Q: The target is a periplasmic heavy metal sensor from Chlorobiales, and the binder is a 68-residue, three-helix miniprotein. What kind of surface does the binder cover?
Target sequence: MKRIIFFSWLCLIAALPVQAQERTREGLDWTIQQLSARLKLTPEQEKKIEAIIYDTQEALKKDRESAEGNRWALMRAWRERIQEMDAKIESELQDEQKALYEELKKERRERMMQRIRERRGE
Starting binder sequence: DSEDEGEVLIALVRRLVRLMKKIERAEERGEPPDERTIRTAYILMNILMNYFDEEELFQLMNILSDEA

The two are predicted to dock like this:
């Protein structure tokens, strides 16, 4: 059951360095497979959502390059990108799939919060 | 207090998210955001960057945005 945490990191956060683009593509394929299984996506939905996530990851990378150390600008730009990605993904989903997507995001939040709480001992 | 450090950090990130949403809402209305809010958000983010790198802070902000 290790896929949800990895999925959340990759799907919603494009933190991979530029030189790891090949591994980013492999992670995207895995992410789409997990999304498809959890949301019951059609092949057409898979293709559209994969493109949305890929485009978002490229935008996040360009934002980091453009920000050049302005952390405030970077956080605001990344937040906008993720909000846009989320809206685009939801626009491809039927109502039942949207409910599953919301549950997946809730599970991701709970797991991430637990991880942070465990780190605080450090 | 190191016993509560994780909870304090999470609370600070929640506050940063709320400040950022307030700024965003003002911008969406075509209004200039409150200058004190911007300054507070900037200061808070710089403090949090002592505990998180950019990617970690963004991930936590994104997660807490879904909550708040």
């Amino acid at each position: 059951m290790k896929r949800i945490i990895f999925f959340s990191w990759l799907c919603l956060i494009a933190a991979l360095p530029v030189q790891a683009q090949e591994r980013t593509r492999e992670g995207l394929d895995w992410t789409i497979q997990q999304l498809s299984a959890r949301l019951k996506l059609t092949p057409e939905q898979e293709k559209k959502i994969e493109a949305i996530i890929y485009d978002t990851q490229e935008a996040l990378k360009k934002d980091r390059e453009s920000a050049e150390g302005n952390r405030w600008a970077l956080m605001r730009a990344w937040r906008e990108r993720i909000q846009e990605m989320d809206a685009k993904i939801e626009s491809e989903l039927q109502d039942e799939q949207k409910a599953l997507y919301e549950e997946l995001k809730k599970e991701r939040r709970e797991r991430m919060m637990q991880r942070i709480r465990e780190r605080r001992g450090e | 207090d190191s016993e509560d450090e994780g909870e304090v950090l999470i609370a600070l990130v929640r506050r940063l998210v709320r400040l950022m949403k307030k700024i965003e809402r003002a911008e969406e209305r075509g209004e200039p955001p409150d200058e004190r809010t911007i300054r507070t958000a900037y200061i808070l983010m710089n403090i949090l960057m002592n505990y998180f790198d950019e990617e970690e802070l963004f991930q936590l902000m994104n997660i807490l945005s879904d909550e708040a």

A: It covers a helical surface where greasy and positively charged side chains are interleaved. On the target, W72, M75, W78 and I82 offer hydrophobic contact, as do M112, M113 and I116 further along the chain. Threaded among them are arginines: R64, R71, R76, R79, R109, R117 and R119. The starting binder answers with all three helices. In helix 1, its I10, M20 and I23 make hydrophobic contacts while E7, E24 and E27 form salt bridges with arginines. Helix 2 places A41, Y42 and M45 at W72, and helix 3 adds F58, I63 and L64 along with more acids. Structures and outcomes alike are computed, not measured: the rankings are in silico predictions of binding, taken from how a model scores the interface.

Q: Trial 1 takes that starting design as the current lead and makes the mutation L60Y, in helix 3. How does it do?

A: L60Y is a better predicted binder, and it becomes the current lead. The original leucine only grazes target M113 and I116. The tyrosine settles against M112 and I116, and nearby Q59 also picks up M112. A likely reason is size: the larger aromatic ring can cover more of this hydrophobic patch.

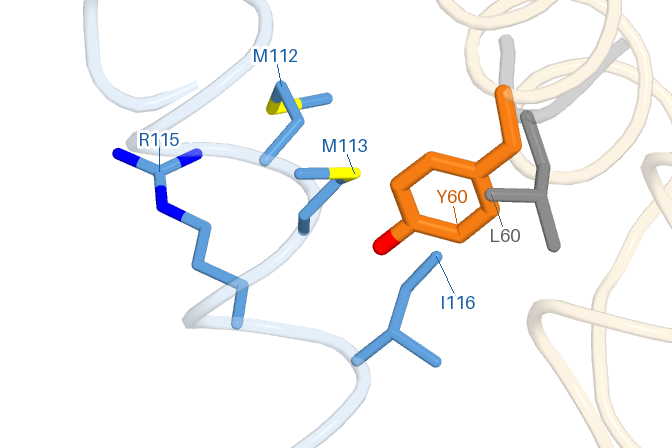
L60Y beside target residues M112, M113, R115 and I116, with the old side chain gray, the new one orange and the target blue. Here and below, any dashes link polar atoms that lie close in one sampled model; the text goes by what most predictions agree on, which may be fewer bonds.

Q: Trial 2 keeps L60Y and adds Y42K, in helix 2. What happens when that tyrosine becomes a lysine?

A: Y42K ranks better in the predictions, so it is carried forward too. Both the tyrosine and the lysine lie against target W72, so the contact survives the change. Binder I38 now reaches W72 as well, and I10 touches M113. Lysine plausibly suits this spot because its long chain can rest on the tryptophan, and a positive charge is often tolerated well beside an aromatic ring.

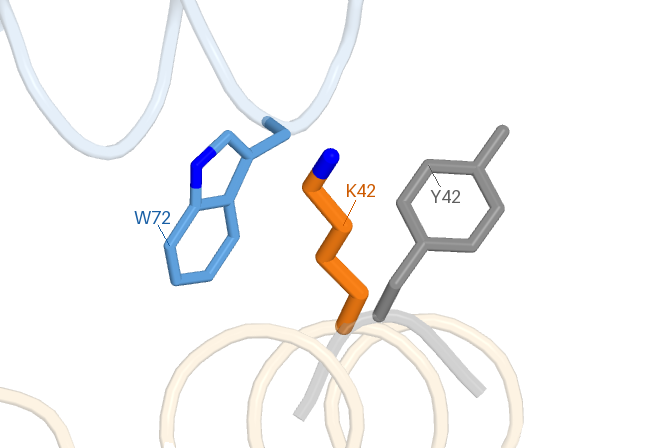
Y42K at target residue W72.

Q: Trial 3 is D66E, near the end of helix 3. It keeps the negative charge and lengthens the side chain. Does that matter?

A: D66E leaves the predicted binding about the same, and the current lead stays as it was. The aspartate sits against target K105. The glutamate stays there and also forms salt bridges with R108 and R109. Those extra charge pairs look favorable on paper, yet they bring no visible gain; the contacts alone don't say why.

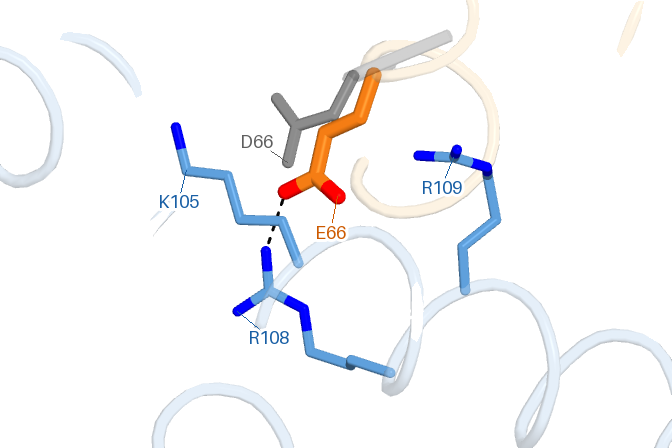
D66E near target residues K105, R108 and R109.

Q: Trial 4 changes two helix 1 positions together, S2M and I23G. One adds a greasy side chain near the start of the binder, and the other removes one further along. What is the result?

A: S2M/I23G is a far poorer predicted binder, and the current lead is kept. At position 2, both serine and methionine make only faint contact with the target, around R117 and its neighbors. At position 23, the isoleucine's contact with W72 disappears, and glycine has little more than a brush with R76 in its place. K42 also lets go of W72, and M20 loses R79. Losing hydrophobic contact at W72 is a reasonable suspect, but the two mutations were made together, so the drop can't be assigned to either one.

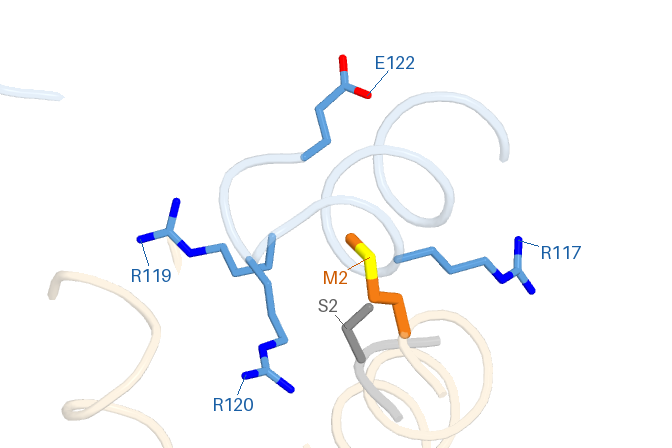
S2M near target residues R117, R119, R120 and E122.

Q: Trial 5 is A41W, in helix 2. It puts a very large side chain where a very small one faces the target. How does it fare?

A: A41W ranks worse, so the alanine stays. The alanine touches only W72, whereas the tryptophan reaches R71, W72 and M75. Even so, the modelled interaction gets weaker, and contacts are lost elsewhere: K42 leaves W72, M20 leaves R76, and E24 gives up its hydrogen bond to Q83. The bulk may be displacing neighbors that were already well placed.

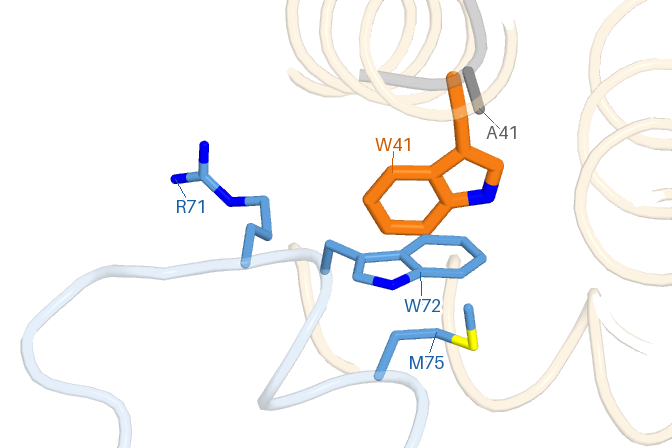
A41W with the old binder laid onto the new pose, near target residues R71, W72 and M75.

Q: Trial 6 makes two mutations in helix 3, E54L/I63L. The first trades an acid for a greasy side chain, and the second swaps one greasy side chain for another. What do they do?

A: E54L/I63L is a better predicted binder, and both mutations join the current lead. E54 forms salt bridges with target R64 and R71; L54 gives those up and instead lies against R71, L74 and W78. At position 63, leucine keeps the isoleucine's contacts with R108, R109 and M112, while its backbone gains a hydrogen bond to R109. Around them, E55 reaches F7, Q59 reaches target L12, and L57 meets M75. Greasy contact with L74 and W78 may repay the lost salt bridges, but the pair was tested together, so neither mutation can claim the gain.

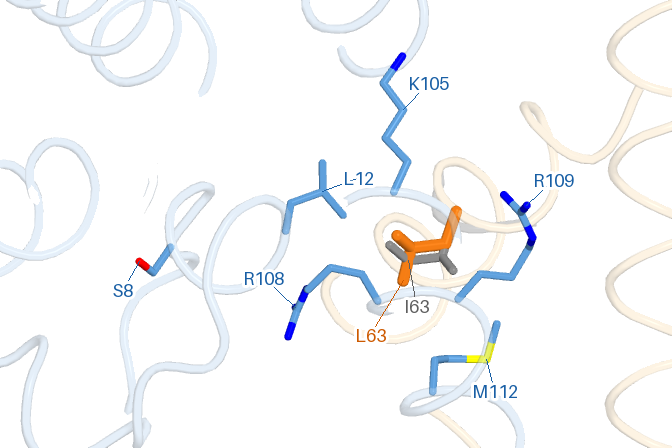
I63L near target residues S8, L12, K105, R108, R109 and M112.

Q: Trial 7 is D1M, at the very first residue, in a loop. Does the end of the chain matter?

A: D1M makes no real difference to the prediction, and the lead stands. Neither the aspartate nor the methionine holds a lasting contact with the target. The changes lie far along the chain: E67 gains a salt bridge with R109, and Q59 loses target L12. A residue that stays clear of the target would be expected to have little influence.

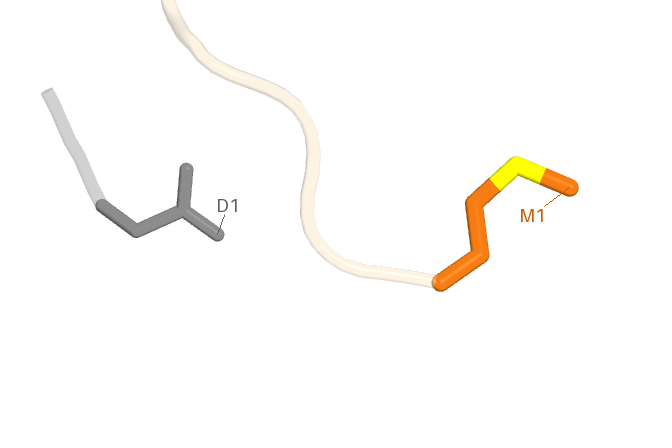
D1M with the old binder laid onto the new pose; no target residue is close enough to be drawn.

Q: Trial 8 is A11P, inside helix 1. What does a proline do there?

A: A11P is a poorer predicted binder and is not kept. Position 11 makes no lasting contact with the target before or after, so the cost must arise indirectly. Nearby, E7 loses its salt bridge with R117; F52 also leaves I116, and Q59 leaves target L12. Proline tends to disrupt the middle of a helix, which probably explains the result.

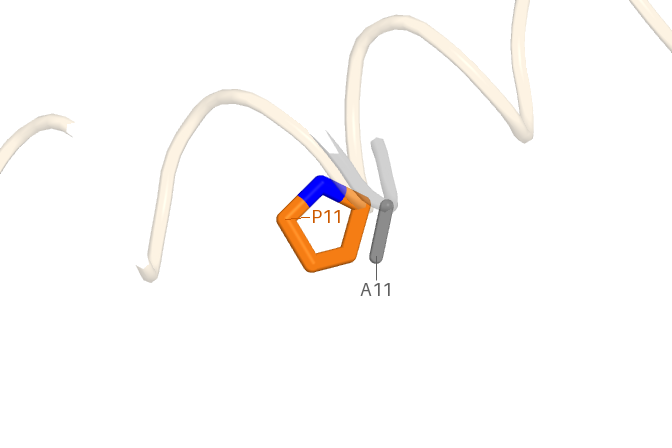
A11P in helix 1; no target residue is close enough to be drawn.

Q: Trial 9 is R39A, in helix 2, which removes a positive charge. The target is rich in arginine, so does that help?

A: R39A ranks about level with the current lead, which is unchanged. Neither side chain holds a contact with the target, and the only listed loss is E55's touch on F7. The charge at position 39 is probably too far from the interface to count for much.

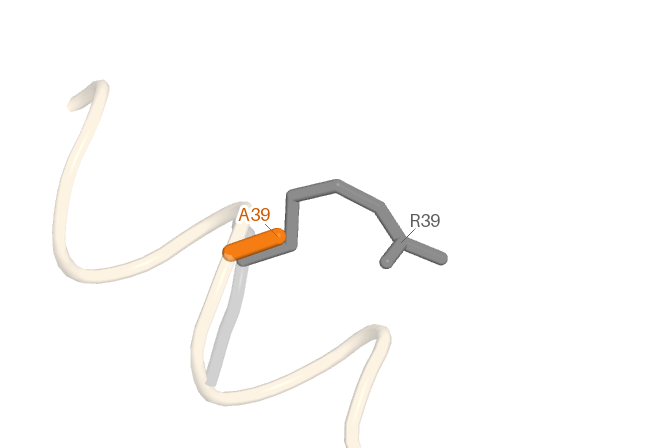
R39A in helix 2; no target residue is close enough to be drawn.

Q: Trial 10 is V13I, in helix 1, one of the smallest possible increases in greasy bulk. Is it noticeable?

A: V13I leaves the modelled interaction essentially as strong as before, and the lead is kept. The valine has no lasting target contact; the isoleucine just grazes I116. Meanwhile E55 loses F7, and Q59 trades target L12 for C11. So slight a new contact gives little reason to expect a gain.

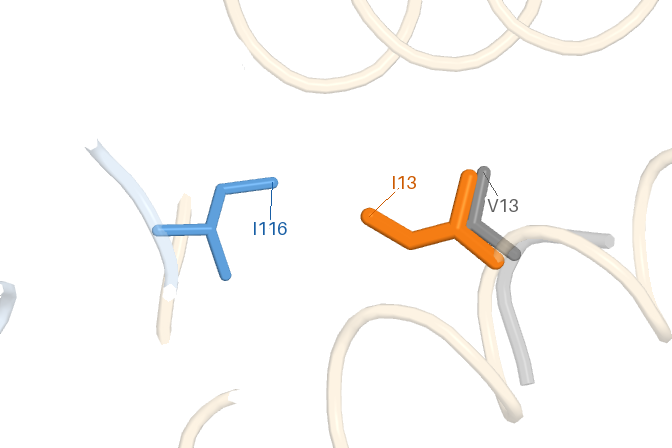
V13I near target residue I116.

Q: Trial 11 is E7K, also in helix 1. It reverses the charge on a residue facing a basic surface. What is the effect?

A: E7K comes out about the same in the predictions, so E7 remains. The glutamate's salt bridge with target R117 is gone, and the lysine finds no lasting partner. Y51 also loses its backbone hydrogen bond to R119, and F52 loses its contact there. A clear penalty would have been the natural guess. Its absence suggests that this salt bridge contributes little to the prediction.

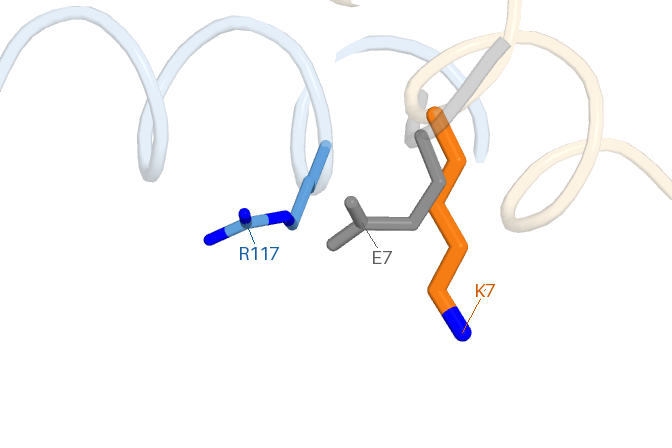
E7K near target residue R117.

Q: Trial 12 is Q59K, in helix 3, replacing a neutral polar side chain with a charged one. How does that rank?

A: Q59K is neither better nor worse to any clear degree, and the current lead carries on. The glutamine's side chain hydrogen-bonds to the backbone of target S8 and rests on target L12. The lysine keeps neither contact, and L63 loses R109. Since losing all of this changes little, the glutamine's contacts appear dispensable in the model.

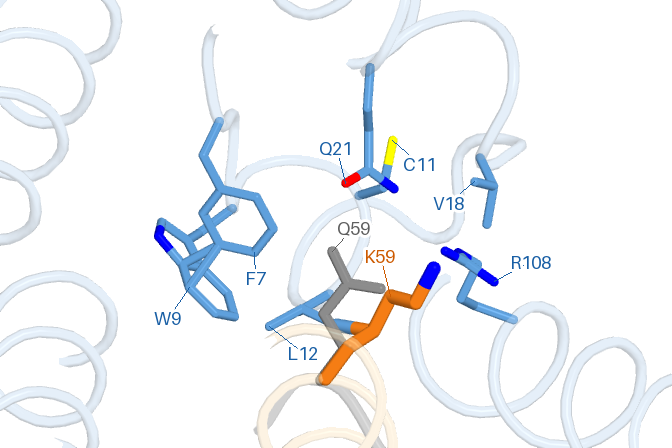
Q59K near target residues F7, W9, C11, L12, V18, Q21 and R108.

Q: Trial 13 is M20W, in helix 1, where a flexible greasy side chain gives way to a rigid aromatic one. Is that an improvement?

A: M20W ranks worse, and the methionine is retained. M20 touches W72, R76 and R79. The tryptophan keeps the two arginines but loses W72, and I38 loses W72 as well. E24's hydrogen bond to Q83 also goes. The slimmer, more flexible methionine probably fits better among these neighbors.

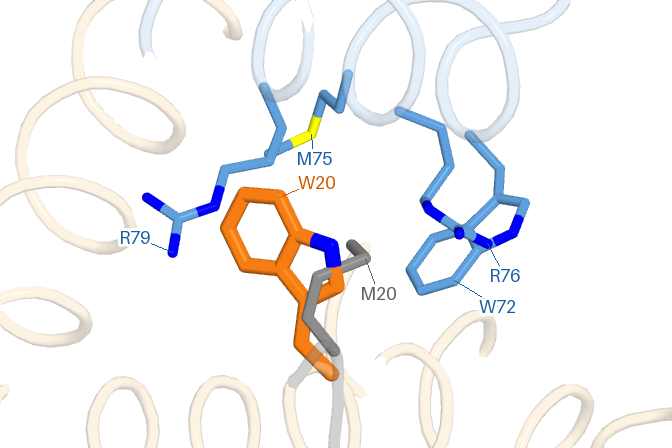
M20W near target residues W72, M75, R76 and R79.

Q: Trial 14 is I38V, in helix 2, a slight trim of a greasy side chain. Does the model respond?

A: I38V gives no meaningful change, and the current lead remains. Isoleucine and valine both rest against target W72. E55 loses F7 and Q59 loses target L12, with no clear cost. The two side chains are so alike that a near tie is unsurprising.

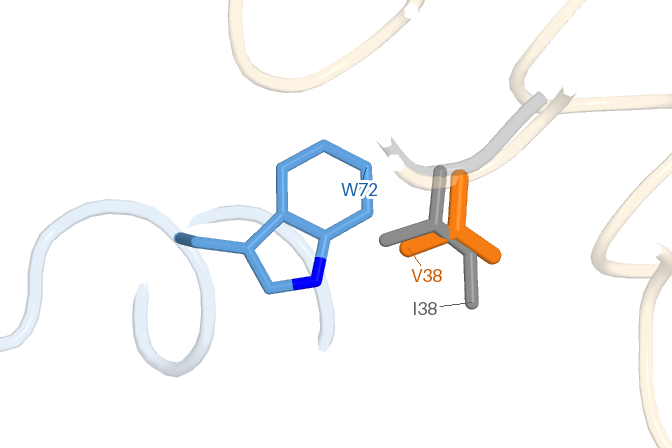
I38V at target residue W72.

Q: Trial 15 revisits position 54 in helix 3 with L54I, moving the branch point of the side chain. What follows?

A: L54I is predicted to bind about as well as the lead, which keeps its leucine. The leucine lies against R71, L74 and W78; the isoleucine meets M75 and W78. Both remain in greasy contact with the target, which may be why the exchange is nearly neutral.

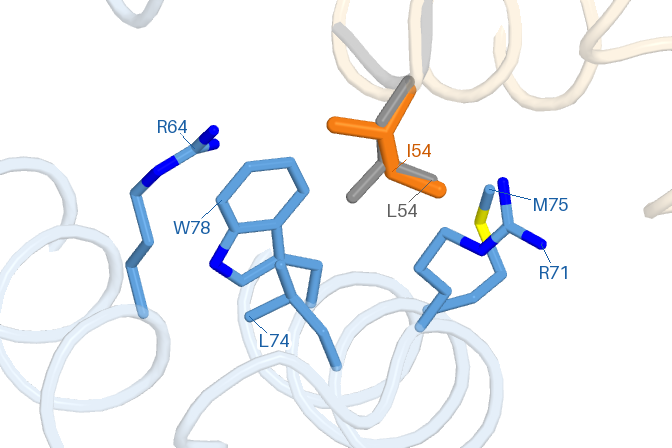
L54I near target residues R64, R71, L74, M75 and W78.

Q: Trial 16 is F58L, also in helix 3, giving up an aromatic ring. Does the interface need it?

A: F58L holds roughly level, and the phenylalanine stays in the lead. F58 touches F7, M75, W78, R79 and I82. L58 keeps M75, W78 and R79 but loses F7 and I82. M20 and L54 both gain M75, which may offset part of that loss. The aromatic ring itself doesn't seem essential here.

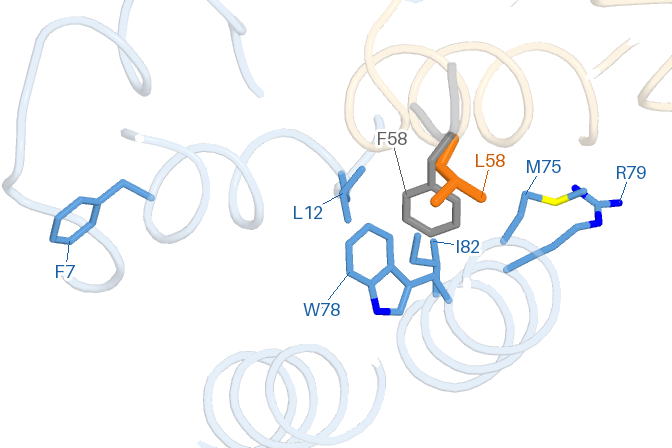
F58L near target residues F7, L12, M75, W78, R79 and I82.

Q: Trial 17 is L64A, near the end of helix 3, cutting a greasy side chain back to a stub. What changes?

A: L64A is a poorer predicted binder, so L64 is kept. The leucine sits against target R109 and M112, while the alanine has no lasting contact. L63 loses its backbone hydrogen bond to R109 too. The simplest inference is that alanine is too small to fill the leucine's place.

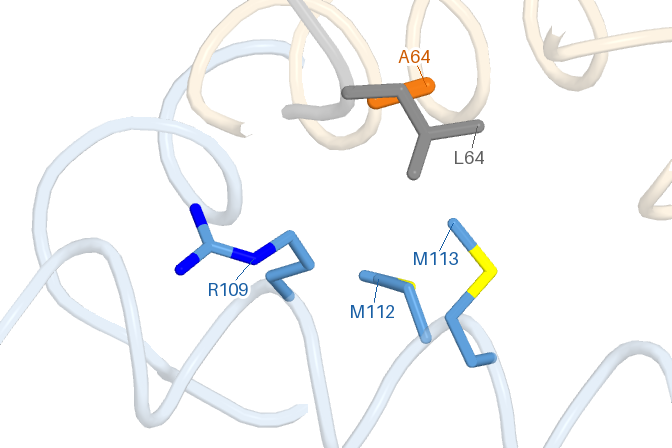
L64A near target residues R109, M112 and M113.

Q: Trial 18 returns to position 41 with A41L, a smaller increase in size than tryptophan. How does it compare?

A: A41L ranks far worse, and the alanine remains. Both alanine and leucine touch W72, so the local contact doesn't explain so large a drop. E24 loses its hydrogen bond to Q83, and D66 loses K105. With tryptophan also worse here, the position seems to favor a small side chain, though size alone doesn't explain why leucine fares worse than tryptophan.

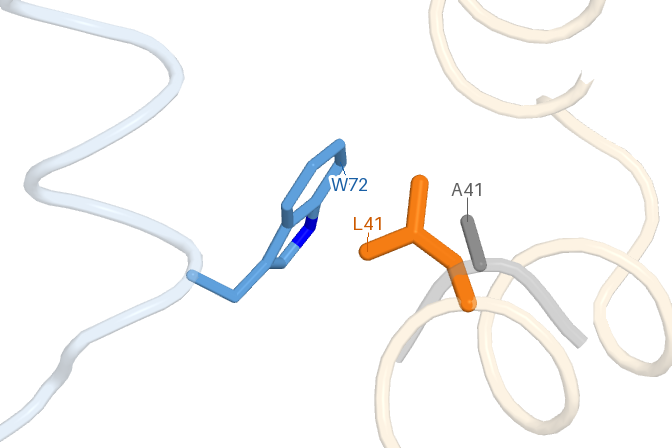
A41L at target residue W72.

Q: Which design stands as the overall best, and how does it compare with the start?

A: The best is the lead from trial 6, carrying Y42K/E54L/L60Y/I63L. It is a far better predicted binder than the starting design, and the model is confident in its interface.
Final binder sequence: DSEDEGEVLIALVRRLVRLMKKIERAEERGEPPDERTIRTAKILMNILMNYFDLEELFQYMNLLSDEA

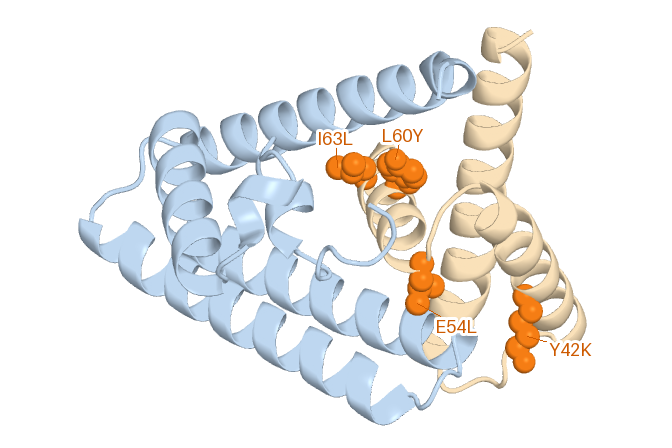
The whole final complex, with the target pale blue, the binder pale orange, and the side chains that differ from the start shown as orange spheres.

Q: So what does this target want from a binder?

A: The predictions favor greasy contact with the target's exposed hydrophobics, supported by acids near its arginines. Around W72, they favor a small residue at binder position 41, a flexible methionine at 20, and lysine over tyrosine at 42. Position 38 accepts isoleucine or valine. I23 also touches W72 and is prudent to keep, although its loss was tested only alongside S2M.

In helix 3, tyrosine at 60 is favored over leucine against M112 and I116, and leucine at 64 over alanine beside R109 and M112. At 54, leucine and isoleucine rank alike; the move from glutamate to leucine came with a gain, but shared with I63L. Position 58 needs greasy bulk more than an aromatic ring, since leucine does about as well as phenylalanine.

Charge deserves a measured view. Acids suit this basic surface, but adding salt bridges through D66E brings no clear gain, and losing one through E7K brings no clear loss. The contacts of E55 with F7 and Q59 with target L12 also come and go without a consistent effect.

What to avoid, then, is bulk at 41, tryptophan at 20, a trimmed side chain at 64, and proline within helix 1 at 11. All of this describes what the model prefers; whether any of these designs really binds is unknown.